Antibody changes against a DUF115 domain-containing protein

Target, a DUF115 domain-containing protein from the TACK group (possibly one domain of it): MAQALVEEYRFGRIVIEGKAYERDVIVTPSGVLSPWWRKEGHLLTLEDLEEAAEAQVDCVVIGTGYSGMMEVLDDVVERFRKKGVKVYIADTRKAVEIYNQLVQKGAKVLAAFHLTC

Starting antibody Fv, numbered sequentially along each chain: VH: QVQLVQSGAEVKKPGASVKVSCKASGYTFTDYLINWMRQAPGQGLEWMGWIAPFDGDTKYADKFQGRVTFTLDTSISTAYMELSRLRSDDTAVYYCARHRLNAPLFAYWGQGTLVTVSS VL: DVVMTQSPLSLPVTLGQPASISCRSSQSLVDSNGNTYLHWYLQKPGQSPQLLIYKASNRASGVPDRFSGSGSGTDFTLKISRVEAEDVGVYYCMQNLQTPYTFGQGTKLEIK

Every structure and every verdict on binding here is predicted, not measured.

1. Q: What does heavy-chain F54Y/light-chain L97Y do to the starting design?
A: The mutant ranks far lower and is dropped. Heavy-chain F54 rests against target Q101 and K105, while light-chain L97 has no consistent contact. A hydroxyl may disturb the ring's fit, but the model cannot place the mutant reliably, and either change could be responsible.

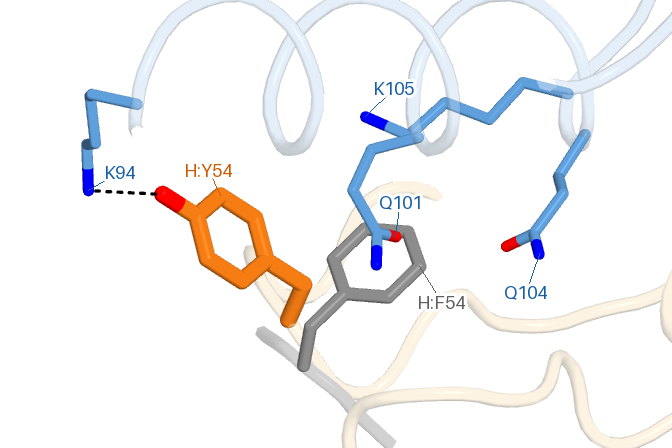
Heavy-chain F54Y, with the old side chain in gray, the new one in orange, and target K94, Q101, Q104 and K105 in blue. Each close-up shows one of several predicted models, with close polar atoms joined by dashes; only those that persist from model to model count as bonds in the text.

2. Q: How does heavy-chain F54Y/P104T fare?
A: It is predicted to bind far more weakly, so the start remains the current lead. Heavy-chain P104 lies against target M1 and A2, and the new contacts are uncertain. F54Y is common to both losses, which makes it a suspect, though neither mutant isolates it.

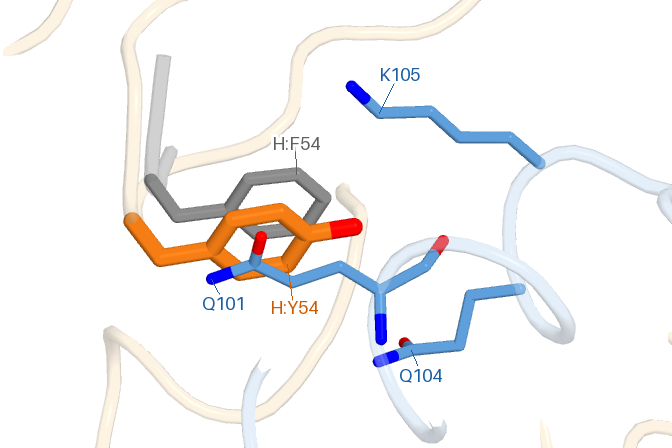
Heavy-chain F54Y beside target Q101, Q104 and K105.

3. Q: What about heavy-chain L101A/light-chain A60F?
A: This pair ranks lower and is set aside. Heavy-chain L101 touches target E7, whereas light-chain A60 has no regular partner on the target. Alanine may be too short to fill the leucine's place, but there is no dependable pose to confirm this.

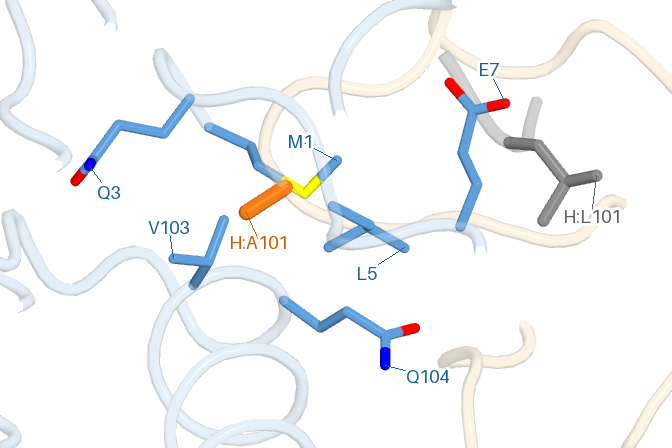
Heavy-chain L101A, overlaid on the earlier pose near target L5, E7 and Q104.

4. Q: What follows from heavy-chain N102Y/light-chain D31Q?
A: By the model, binding is far less likely, and neither change is kept. Heavy-chain N102 meets target E17, and light-chain D31 forms a salt bridge with target K108. Neutral glutamine cannot keep that charge pairing, and tyrosine may crowd its loop, although the mutant's placement is unresolved.

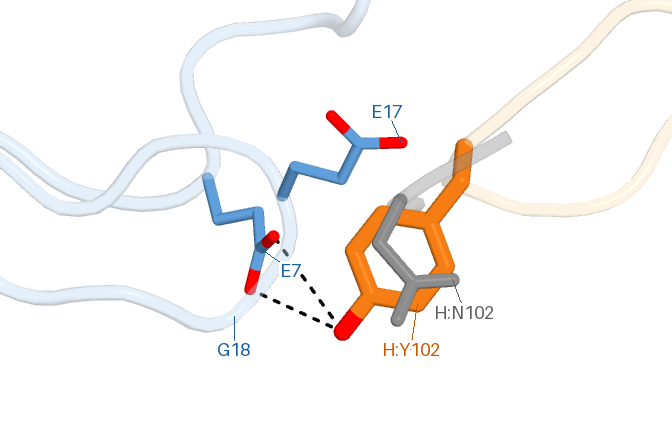
Heavy-chain N102Y with target E7, E17 and G18.

5. Q: Where does heavy-chain L33T/A52S rank?
A: Far lower than the current lead, which stays. Heavy-chain L33 holds target Q104 through packing and a backbone hydrogen bond, while heavy-chain A52 grazes target K105. No clear pose emerges, but two new hydroxyls may suit this patch less well than nonpolar side chains do.

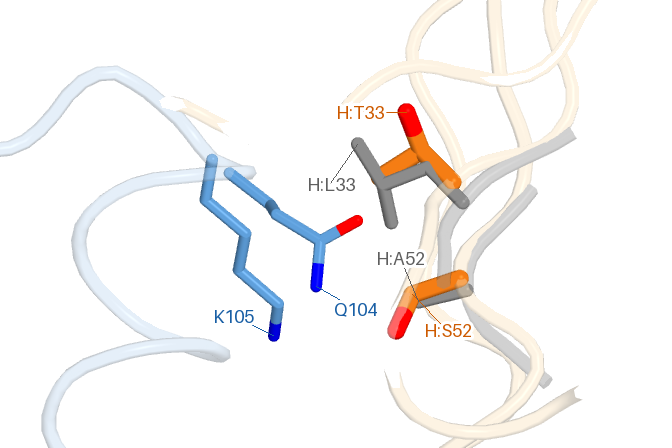
Heavy-chain L33T/A52S, overlaid on the earlier pose beside target Q104 and K105.

6. Q: What is the effect of heavy-chain L101V/light-chain D31E?
A: Predicted binding is weaker, so both changes are discarded. The original residues contact target E7 and K108, respectively, and the new ones cannot be placed with confidence. Valine stays nonpolar and glutamate stays acidic, suggesting that length or shape matters at one or both sites.

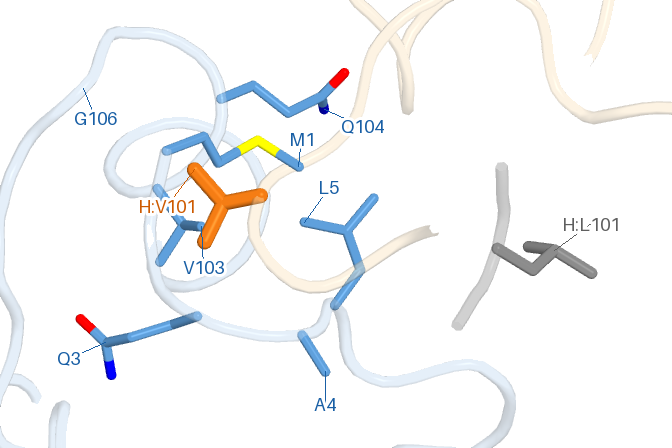
Heavy-chain L101V, overlaid on the earlier pose near target Q3, L5 and Q104.

7. Q: How does heavy-chain L33Y/P104D compare?
A: It is far less likely to bind, by the model, and goes no further. The changes alter residues that lie against target Q104 and against target M1 and A2. Tyrosine may be too bulky, or aspartate's charge costly to bury, but the predicted complex is too uncertain to tell.

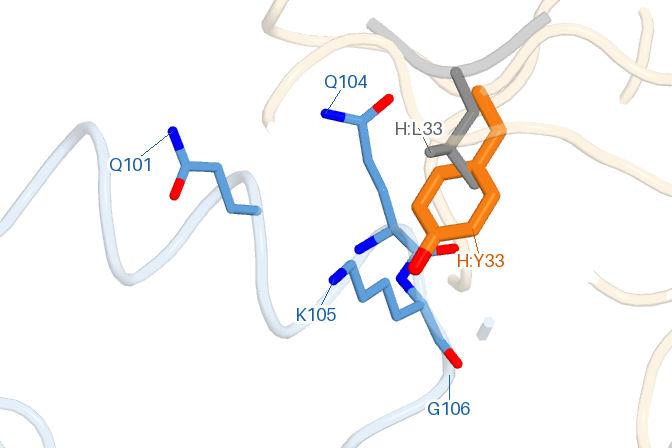
Heavy-chain L33Y, overlaid on the earlier pose by target Q101, Q104 and K105.

8. Q: What happens with heavy-chain L101T/P104T?
A: The mutant ranks higher and becomes the current lead. Heavy-chain T101 gives up leucine's contact with target E7 and only brushes target L5. Where proline touched target M1 and A2, heavy-chain T104 hydrogen-bonds to the M1 backbone and nestles against target M1, L5 and Q104. Light-chain S32 and Y101 gain contacts with target Q56 and M1, respectively, while heavy-chain N102 leaves target E17. Unlike proline, threonine can donate a hydrogen bond, which plausibly helps. Yet P104T also appears in the far weaker-ranking mutant 2, so any benefit depends on the accompanying change.

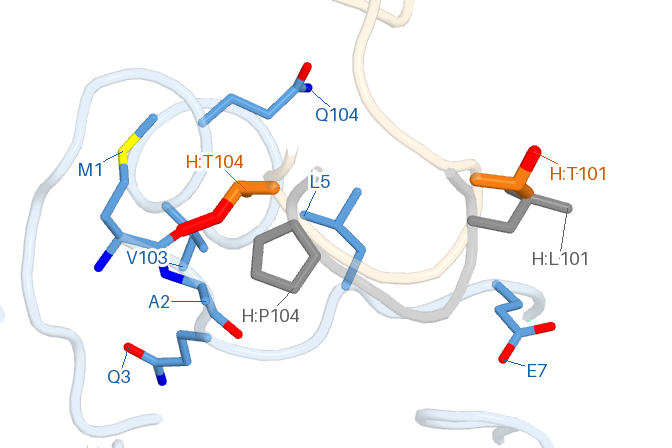
Heavy-chain L101T/P104T among target M1, A2, L5, E7 and Q104.

9. Q: What does heavy-chain F54S/light-chain Y101L do to this lead?
A: The pair is predicted to bind far more weakly and is dropped. It removes two aromatic rings, the heavy-chain one from target Q101 and K105 and the light-chain one from target M1. Lost packing surface is a reasonable explanation, though the model settles on no pose.

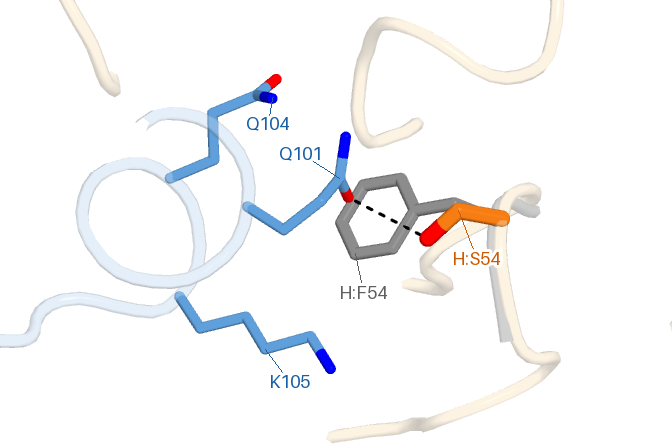
Heavy-chain F54S next to target Q101, Q104 and K105.

10. Q: And light-chain N96Y/Y101V?
A: It ranks lower, leaving the current lead in place. Both original residues touch target M1, and neither replacement keeps a stable contact. Heavy-chain T104 also loses its hydrogen bond to M1, and light-chain D31 and S32 stop packing against target K108 and Q56. Disturbing the fit around the target's first residue seems to loosen other contacts too.

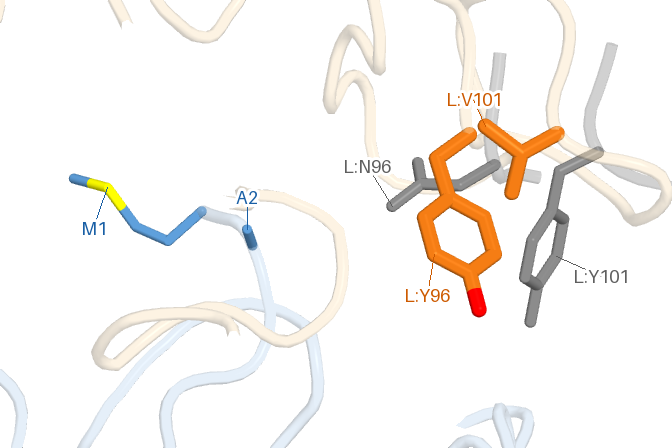
Light-chain N96Y/Y101V with target M1 and A2.

11. Q: What comes of heavy-chain A103N/light-chain K55F?
A: The ranking is about the same, and the changes are not adopted. Heavy-chain N103 skims target Q3 and L5 as alanine does, and now E17 too. Light-chain F55 still lies against target A2 but lacks lysine's hydrogen bond to its backbone. Heavy-chain N102 regains target E17, while heavy-chain T104 and light-chain Y37 lose their hold on target M1. The gains and losses may roughly cancel.

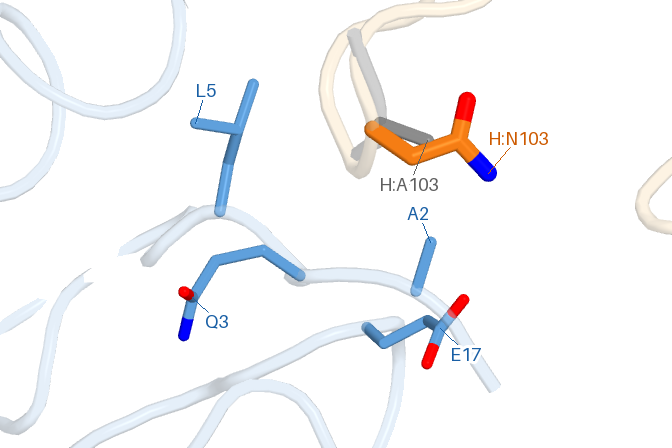
Heavy-chain A103N near target A2, Q3, L5 and E17.

12. Q: How does heavy-chain H99P/N102I fare?
A: It is predicted to bind more tightly and takes over as the current lead. Heavy-chain position 99 trades target Q104 for L5. Heavy-chain N102 had a backbone hydrogen bond with target L5 and touched E7, whereas isoleucine spreads across target A2, Q3, A4 and E17. Heavy-chain A103 gains a backbone-to-backbone hydrogen bond with target Q3 and contacts with V103 and Q104, although light-chain Y101 leaves target M1. Proline may favor a fitting loop shape while isoleucine adds nonpolar surface against the target's alanines, but their contributions cannot be separated.

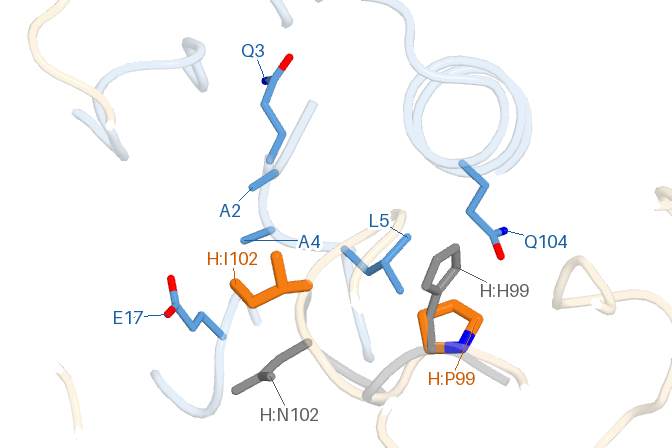
Heavy-chain H99P/N102I, with the old binder overlaid on the new pose, near target A2, Q3, A4, L5 and E17.

13. Q: What is the effect of heavy-chain D55W/A103T?
A: The model finds binding far less likely, so the current lead stands. Tryptophan cannot reproduce the salt bridge from heavy-chain D55 to target K105. Heavy-chain A103 sits against target L5, V103 and Q104, where a branched threonine might crowd the loop and strain its backbone bond to target Q3. Without a reliable pose, both explanations remain inferences.

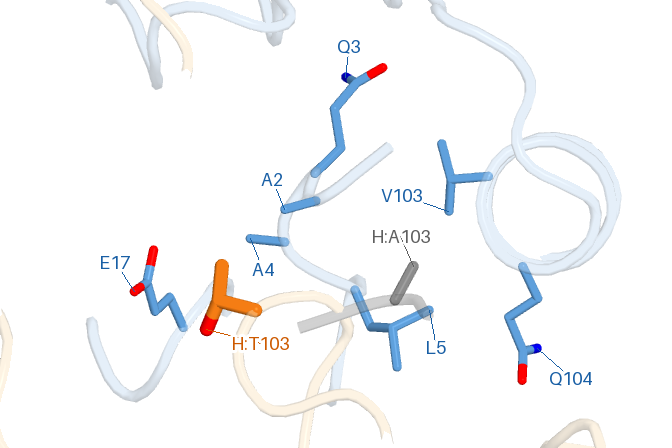
Heavy-chain A103T, overlaid on the earlier pose among target Q3, L5, V103 and Q104.

14. Q: What about heavy-chain Y32R/T104Q?
A: Predicted binding is essentially unchanged, and the current lead is retained. Heavy-chain R32 rests on target L5 just as tyrosine does. Heavy-chain Q104 hydrogen-bonds to the backbone of target V103, replacing threonine's bond to target M1 and its contact with target Q104. One bond to the target's backbone may substitute for another.

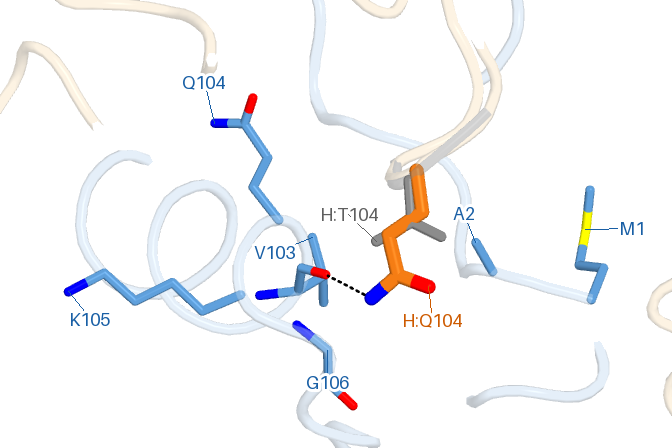
Heavy-chain T104Q beside target M1, A2, V103 and Q104.

The best design is mutant 12, which carries heavy-chain H99P/L101T/N102I/P104T and an unchanged light chain. It ranks far higher than the start, and its interface is predicted with moderate confidence.

Final sequence: VH: QVQLVQSGAEVKKPGASVKVSCKASGYTFTDYLINWMRQAPGQGLEWMGWIAPFDGDTKYADKFQGRVTFTLDTSISTAYMELSRLRSDDTAVYYCARPRTIATLFAYWGQGTLVTVSS VL: DVVMTQSPLSLPVTLGQPASISCRSSQSLVDSNGNTYLHWYLQKPGQSPQLLIYKASNRASGVPDRFSGSGSGTDFTLKISRVEAEDVGVYYCMQNLQTPYTFGQGTKLEIK

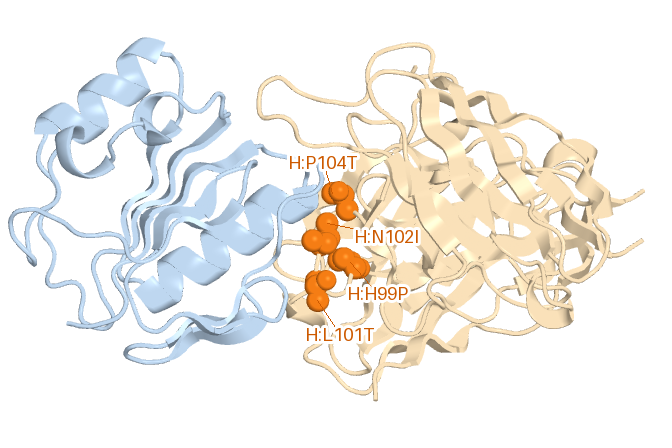
The whole final complex, with the target in pale blue, the binder in pale orange and the side chains that differ from the start as orange spheres.

The predictions favor a heavy-chain CDR3 that follows the target's first few residues and hydrogen-bonds to their backbone at M1, Q3 and L5. The preferred loop combines proline at 99, threonine at 101, nonpolar isoleucine at 102, small alanine at 103 and a neutral hydrogen-bond donor, threonine or glutamine, at 104.

On the target helix bearing Q101, Q104 and K105, they favor keeping nonpolar heavy-chain L33, aromatic W50 and F54, and acidic D55 and D57, both of which pair with target K105. In the light chain, acidic D31 pairs with target K108, polar N33 and N35 bond to target S30 and P29, and Y37 and N96 hold target M1.

Mutants that replace heavy-chain L33 or F54, alter the salt-bridging aspartates at heavy-chain 55 or light-chain 31, or swap out light-chain N96 and Y101 all rank lower, so those moves are best avoided. Because every mutant carries two changes, these preferences apply more firmly to combinations than to any single residue.